Engineer: How does a binder cover a patch of leucines and tryptophans while accommodating the charged side chains and backbone polar groups around it? That is the problem at this site on an HTH luxR-type domain-containing protein from Dyadobacter.

The target sequence is: MSENSLLTFLDNNNSWQDLAQLLRLTKREWEVVVLLSRGLGTSDIATIICVEPKSVDNYRCKIAGKLKLKGRNKLFFYCLYNRDMLEQIYRQLLSI

The starting design, an 83-residue minibinder, is: SFFLRALREKLRDAIMELFEILQEMASGKDPDVSPGDASRLLKALLKLYRAYWEITEALEEEEEEEEEEEEEEEEEEEEEEDD

A model of the two together, with the target as the first chain:
């Protein structure tokens, strides 16, 4: 995985505004975003990160607000659609 | 803490300045920009953001303690106001 792959994705998808909003997320919020991108729901995510399902719902609300995503399931579909970008950013953040 | 909060704000400012530079490089306004320059700048941006994570986690632990105290006080006030 390399920065060139991420730069290519950002250019091809005009995703620079997404990056600006994603840079507001905390580490816990990133964990939730990546798991959503893999298709996991609230109860599965709660088990994986060892919190109550209500806490995951709170994280999802905070994330949706930061990404300016309104509407039922908009965050979930956003994460699914952008899985490759989200995974690449997260992997680079973990490797440093 | 005051020190960590000040440091977080400085990191946020630096991240946003680097982001603006990177976004201008992608716009093609500077013909001297190479793909290697953009890649190095993106790497630097992510390293600053990683540091921002660490400081934010420390501040969130402090904020969680404050929120627990405030929630207990708000719950008592809501019960009195619900009458």
């Amino acid at each position: 995985m390399s920065e060139n792959s991420l730069l290519t994705f950002l250019d091809n998808n005009n995703s620079w505004q997404d990056l600006a909003q994603l840079l507001r997320l905390t580490k816990r919020e990133w964990e939730v975003v990546v798991l959503l991108s893999r298709g996991l729901g609230t109860s599965d995510i709660a088990t994986i990160i060892c919190v109550e399902p209500k806490s995951v719902d709170n994280y999802r609300c905070k994330i949706a607000g930061k990404l300016k995503l309104k509407g039922r399931n908009k965050l979930f579909f956003y994460c699914l659609y952008n899985r490759d970008m989200l995974e690449q950013i997260y992997r680079q953040l973990l490797s440093i | 803490s005051f020190f960590l909060r000040a440091l977080r704000e400085k990191l946020r400012d630096a991240i946003m300045e680097l982001f603006e530079i990177l976004q201008e490089m992608a716009s093609g306004k500077d013909p001297d920009v190479s793909p290697g320059d953009a890649s190095r700048l993106l790497k630097a941006l992510l390293k600053l953001y990683r540091a921002y994570w660490e400081i934010t986690e420390a501040l969130e632990e402090e904020e969680e303690e404050e929120e627990e105290e405030e929630e207990e006080e708000e719950e008592e006030e809501e019960e009195e106001e619900d009458d």

Analyst: The binder meets that surface with two helices. Structures and outcomes here are all computed rather than measured, with each effect taken from a comparison of predicted interfaces. Every candidate is judged against its parent, the best design so far.

Engineer: What does Tyr49→Val do in the binder's second helix?

Analyst: It comes out ahead in the prediction and becomes the parent. Tyrosine hydrogen-bonds to target Trp30 and the backbone of target Leu22 and Leu25. Valine gives up those bonds but still rests against target Leu23 and Leu93, while binder Leu42 and Lys43 gain contacts. The smaller side chain may let the helix settle better.

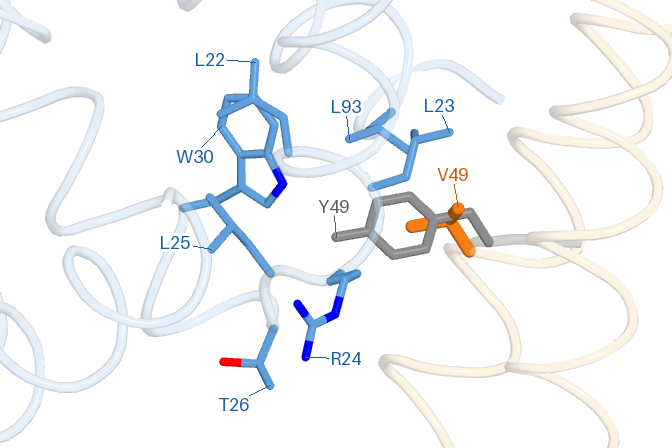
Tyr49→Val, old side chain gray and new orange, with target residues including Leu23, Trp30 and Leu93 in blue. The close-ups each come from a single predicted structure, whose polar contacts are dashed; the description keeps to bonds found in a majority of the models.

Engineer: And Pro35→Phe + Leu42→Tyr + Trp53→Phe, along the same helix?

Analyst: That comes out far behind, with no reliable placement on the target. In the parent, Pro35 grazes target Asn4, Leu42 meets target Glu3, Leu6 and Leu7, and Trp53 spans a patch including target Trp30 and Tyr90. Crowding at 42 or lost coverage at 53 could be responsible.

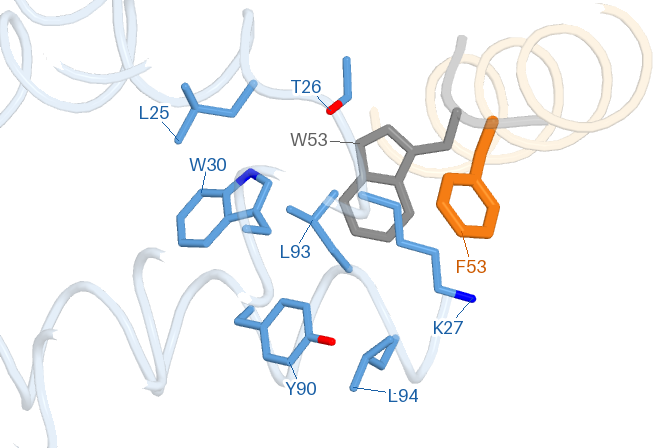
Trp53→Phe, laid onto the parent's pose, near target Leu25, Trp30 and Tyr90.

Engineer: What about Leu42→His + Lys47→Gln?

Analyst: Predicted affinity is much lower, and the binding geometry is uncertain. Histidine puts a polar ring where leucine meets target Leu6 and Leu7, while glutamine shortens the side chain lying against target Ile96. Either could weaken nonpolar contact.

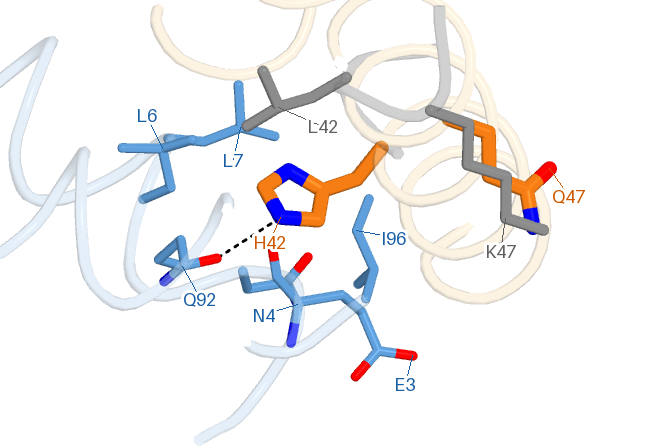
Leu42→His + Lys47→Gln beside target Leu6, Leu7 and Ile96.

Engineer: How does Leu42→Arg + Arg50→Tyr fare?

Analyst: It falls far behind, without a dependable model of the complex. Arginine brings charge to the target's Leu6 and Leu7 patch, plausibly a poor match. Tyrosine replaces a side chain that hydrogen-bonds to the backbone of target Leu93 and Leu94, and the effects cannot be separated.

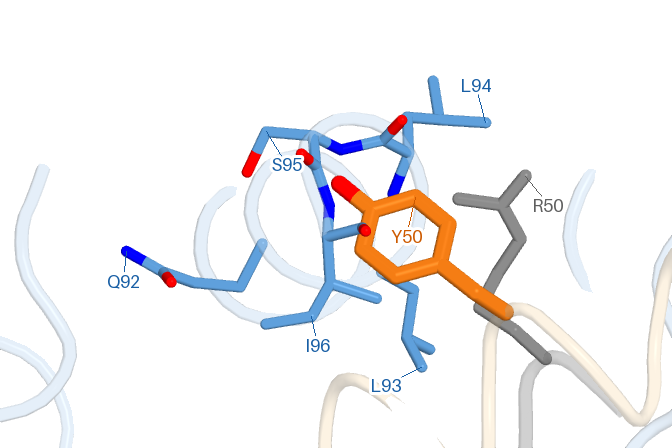
Arg50→Tyr, overlaid on the parent's pose, near target Leu93, Leu94 and Ile96.

Engineer: Suppose the candidate is Leu42→Arg + Leu46→Val + Lys47→Tyr.

Analyst: Predicted affinity is again far lower, and the new contacts cannot be trusted. Besides the charge at 42, valine shortens the leucine that reaches target Leu93 and Ile96, and tyrosine puts a bulky ring in place of the flexible lysine beside that isoleucine.

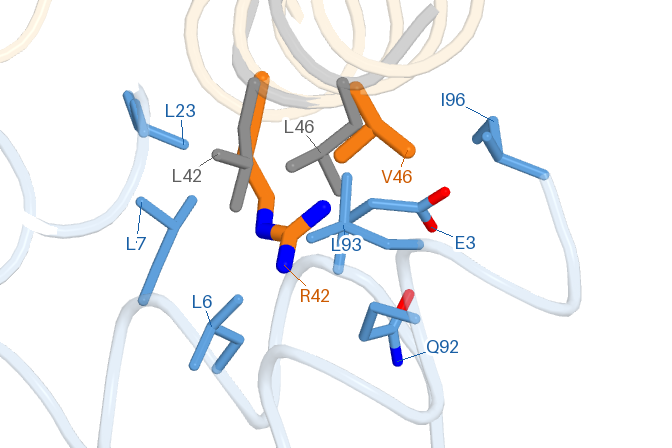
Leu42→Arg + Leu46→Val on the parent's pose, with target Leu7, Leu93 and Ile96.

Engineer: What happens with Phe19→Met + Arg50→Met, one in each helix?

Analyst: The pair comes out far behind, and no convincing arrangement emerges. Binder Phe19 lies against target Trp16, Leu19 and Ala20. Methionine is also nonpolar but more flexible, and at 50 it cannot donate arginine's hydrogen bonds. Which change matters is unresolved.

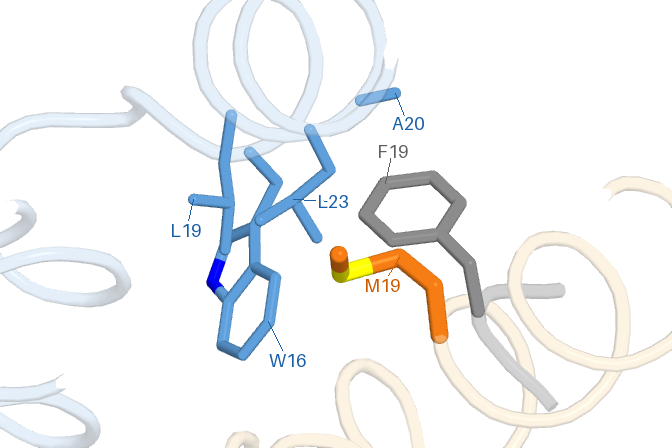
Phe19→Met facing target Trp16, Leu19, Ala20 and Leu23.

Engineer: And Leu42→Arg + Lys47→Phe?

Analyst: This also lands far behind, with its position on the target unsettled. Phenylalanine replaces the lysine beside target Ile96, and arginine the leucine beside target Leu6 and Leu7. Every candidate replacing binder Leu42 fares badly, suggesting that patch favors a modest aliphatic side chain, though each carries other changes too.

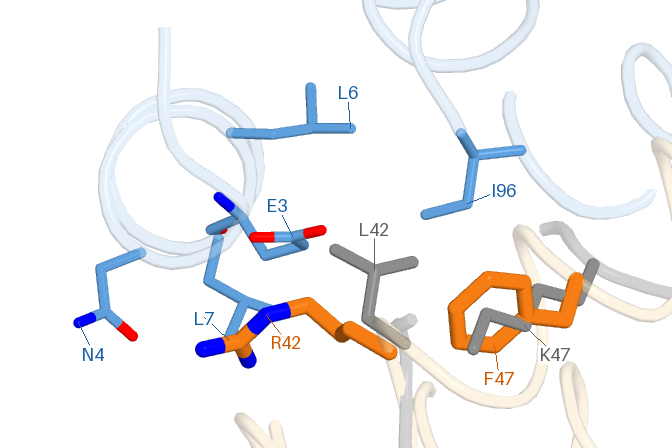
Leu42→Arg + Lys47→Phe, superimposed on the parent's pose, near target Leu6, Leu7 and Ile96.

Engineer: What does Met16→Ala + Arg50→Tyr give?

Analyst: Lower predicted affinity. Alanine loses a faint first-helix contact with target Ala20. Tyrosine stays against target Ile96 but drops the bonds to the target's Leu93 and Leu94 backbone. Binder Lys43 also leaves that isoleucine, and a new salt bridge from binder Glu57 to target Lys27 does not compensate.

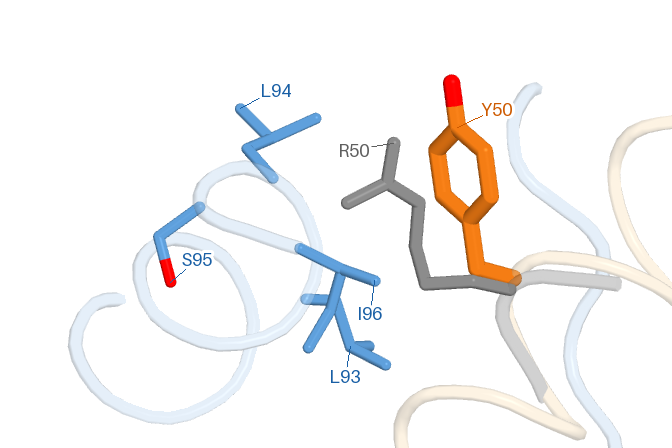
Arg50→Tyr alongside target Leu93, Leu94, Ser95 and Ile96.

Engineer: How about Ala38→Gly + Glu57→Ser in the second helix?

Analyst: It comes out behind. Before and after, position 38 only brushes target Leu7 and position 57 target Lys27, so the contacts do not explain it. Both new residues generally favor helices less, which may contribute.

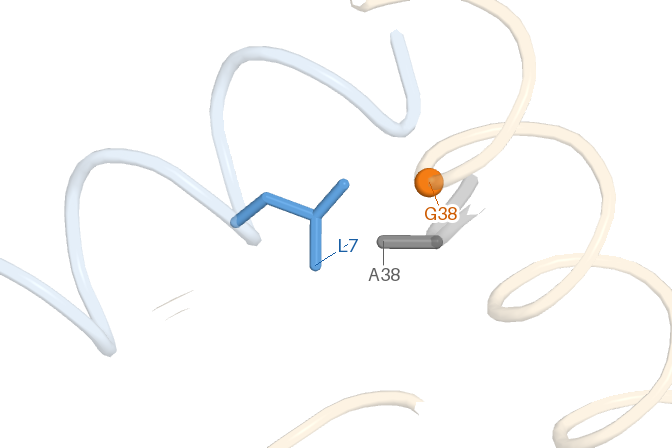
Ala38→Gly near target Leu7.

Engineer: What follows from Ser27→Gln + Lys43→Arg?

Analyst: Predicted affinity is higher, and both changes join Val49 in the parent. Glutamine reaches from the first helix to target Trp16, whereas serine has no lasting contact. Arginine keeps lysine's contact with target Ile96 but loses target Glu3. The added coverage of the tryptophan may help, though neither change is tested alone.

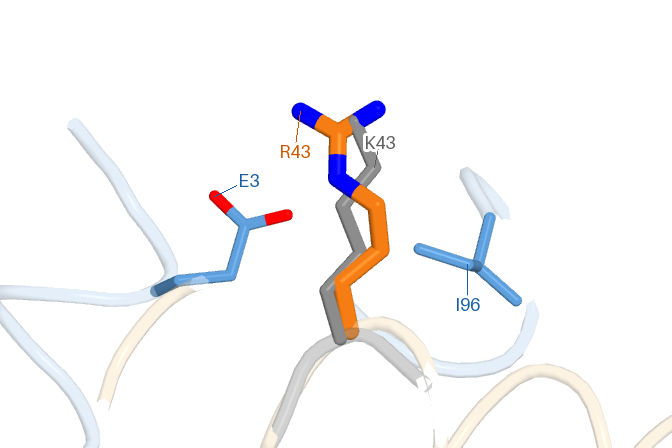
Lys43→Arg with target Glu3 and Ile96.

Engineer: And Phe3→Ala + Phe19→Leu + Ala26→Val, all in the first helix?

Analyst: Together they come out ahead and are carried forward. Position 3 has no persistent target contact either way. Leucine preserves phenylalanine's contacts with target Trp16, Leu19 and Ala20, so a ring appears unnecessary there. Valine keeps target Trp16 and adds target Asp11, perhaps filling space that alanine leaves open.

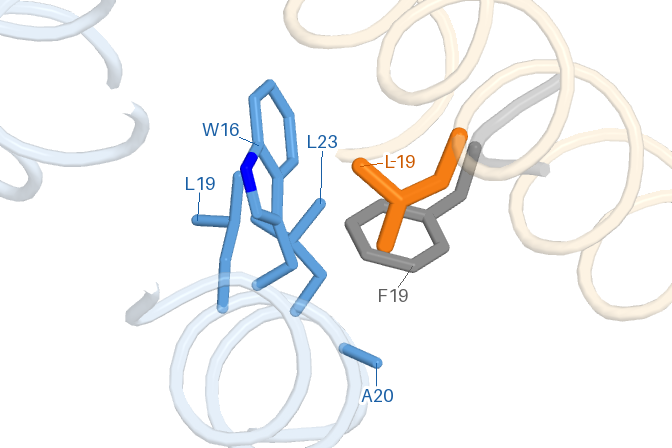
Phe19→Leu against target Trp16, Leu19, Ala20 and Leu23.

Engineer: Where does Lys47→Arg + Arg50→Val land?

Analyst: About level in the prediction, so the parent stays. Both positions still touch target Ile96. Valine trades the backbone hydrogen bonds for nonpolar contact with target Leu93, and binder Arg12 gains contact with target Arg24. Those bonds therefore seem replaceable, at least in this combination.

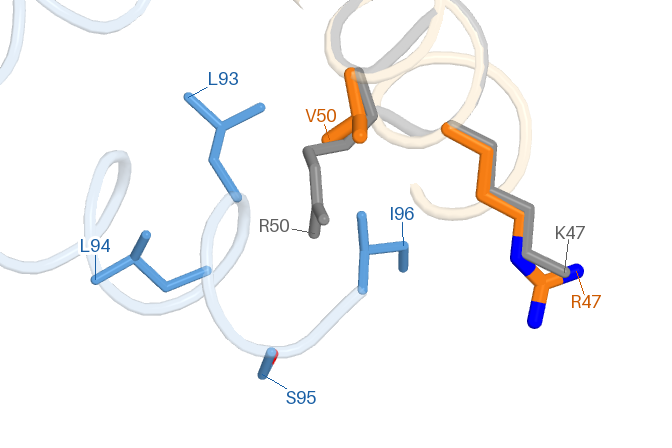
Lys47→Arg + Arg50→Val beside target Leu93, Leu94 and Ile96.

Engineer: What about Leu46→Ala alone?

Analyst: Predicted affinity is much lower. Alanine still touches target Leu93 but no longer reaches target Ile96. Binder Arg43 and Lys47 lose that isoleucine too, and binder Arg50 loses its bond to target Leu94, with some contacts gained elsewhere. Leucine's bulk apparently helps hold the target's C-terminal end against the second helix.

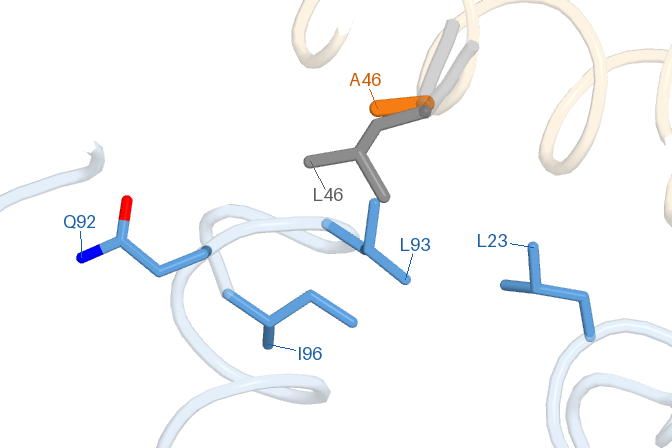
Leu46→Ala among target Leu23, Gln92, Leu93 and Ile96.

Engineer: How does Gln27→Phe + Trp53→Tyr compare?

Analyst: It comes out far behind, leaving no trustworthy geometry. Phenylalanine cannot make the hydrogen bond that Gln27 now forms with target Asn14. Binder Trp53 bonds to the target's Leu25 backbone and covers its Thr26, Lys27, Trp30, Tyr90 and Leu93. A smaller ring may not manage both jobs, consistent with the earlier phenylalanine candidate, though neither isolates position 53.

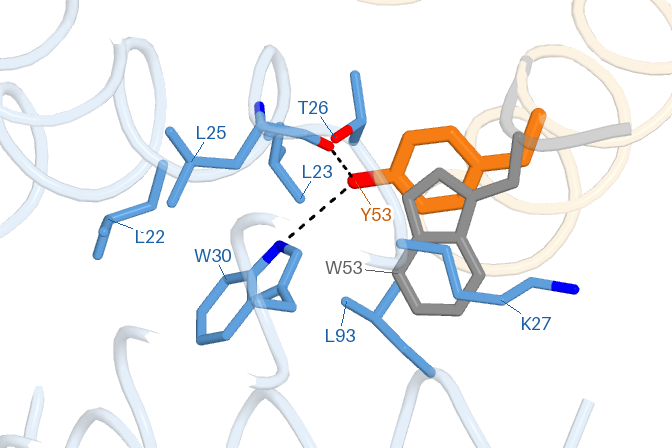
Trp53→Tyr near target Leu25, Thr26, Lys27 and Trp30.

Engineer: And Val26→Ala + Lys47→Asp?

Analyst: The prediction puts it far behind. Alanine keeps target Trp16 but loses target Asp11. Aspartate loses target Ile96, as do binder Arg43 and Leu46. A short, negatively charged side chain may be a poor substitute for lysine's long hydrocarbon stem, although the smaller residue at 26 could share the cost.

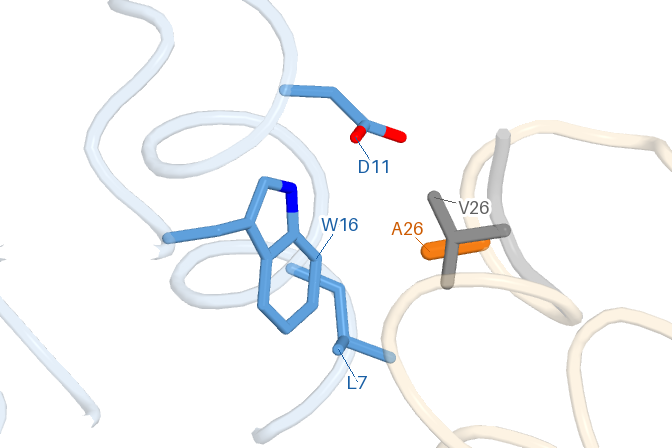
Val26→Ala with target Leu7, Asp11 and Trp16.

Engineer: What does Glu63→Ala do?

Analyst: Predicted affinity is essentially unchanged, and the change is not kept. This position lies farther along the second helix, where neither side chain consistently meets the target.

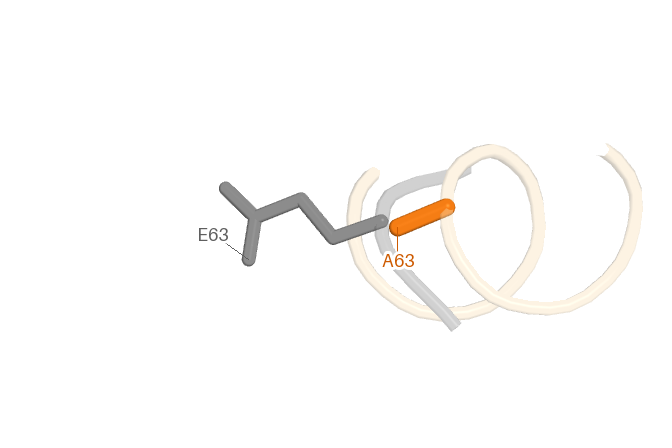
Glu63→Ala, with no target residue close enough to draw.

Engineer: What about Leu22→Val + Val49→Ile + Arg50→Pro?

Analyst: That candidate comes out far behind. Valine at 22 keeps target Trp16 but loses target Leu7, while isoleucine preserves the contacts at 49. Proline gives up the bonds to the target's backbone and only skims its Leu93 and Ile96. Lacking a backbone amide hydrogen, it may also distort the helix.

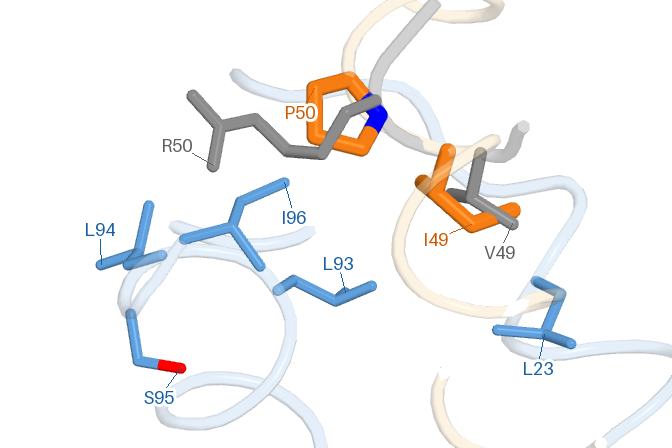
Val49→Ile + Arg50→Pro near target Leu23, Leu93 and Ile96.

Engineer: And Arg12→Gln + Leu22→Gln in the first helix?

Analyst: Predicted affinity is higher, and both are kept. Arg12 sits near another positive charge, target Arg24, whereas glutamine hydrogen-bonds to it, plausibly relieving repulsion. Gln22 retains leucine's contacts with target Leu7 and Trp16. Binder Tyr52 gains a bond to the target's Arg24 backbone, binder Val26 reaches target Leu7, and target Leu23 exchanges binder Leu45 for Met16. The credit belongs to the pair.

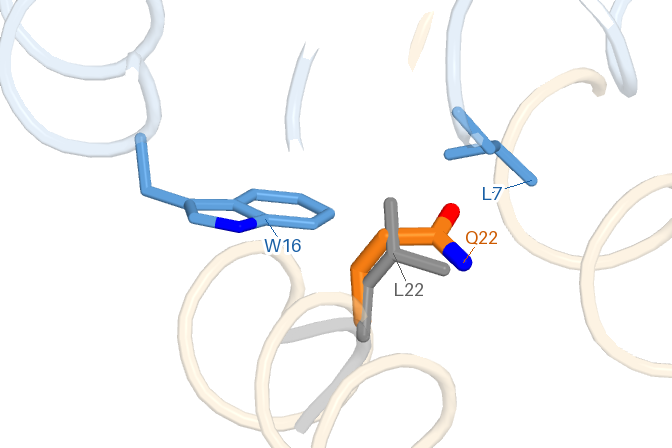
Leu22→Gln beside target Leu7 and Trp16.

Engineer: Which design is best overall?

Analyst: That one, which comes out far ahead of the start and has a confidently predicted interface. It carries Phe3→Ala + Arg12→Gln + Phe19→Leu + Leu22→Gln + Ala26→Val + Ser27→Gln + Lys43→Arg + Tyr49→Val.

Its sequence is: SFALRALREKLQDAIMELLEIQQEMVQGKDPDVSPGDASRLLRALLKLVRAYWEITEALEEEEEEEEEEEEEEEEEEEEEEDD

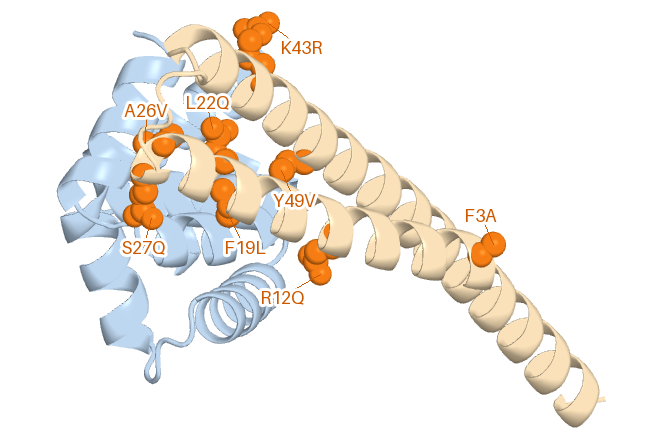
The final complex, target pale blue and binder pale orange, with side chains that differ from the start as orange spheres.

Engineer: So what does this target want from a binder?

Analyst: On the binder's first helix, the predictions favor Leu19, Gln22 and Val26 gathered around target Trp16, and a neutral hydrogen-bonding side chain at 12, facing target Arg24. On the second, they favor leucine at 42 against target Leu7, leucine at 46 against target Leu93 and Ile96, and compact valine over tyrosine at 49. Long, positively charged side chains at 43 and 47 lie along target Ile96, while binder Trp53 combines broad coverage with a backbone hydrogen bond. Position 50 accommodates arginine, or valine alongside Arg47.

The evidence is cleanest at 46 and 49, each changed alone. Combined changes also argue against polar or bulky residues at 42, smaller rings at 53, aspartate at 47, and glycine at 38 or proline at 50 within the helix.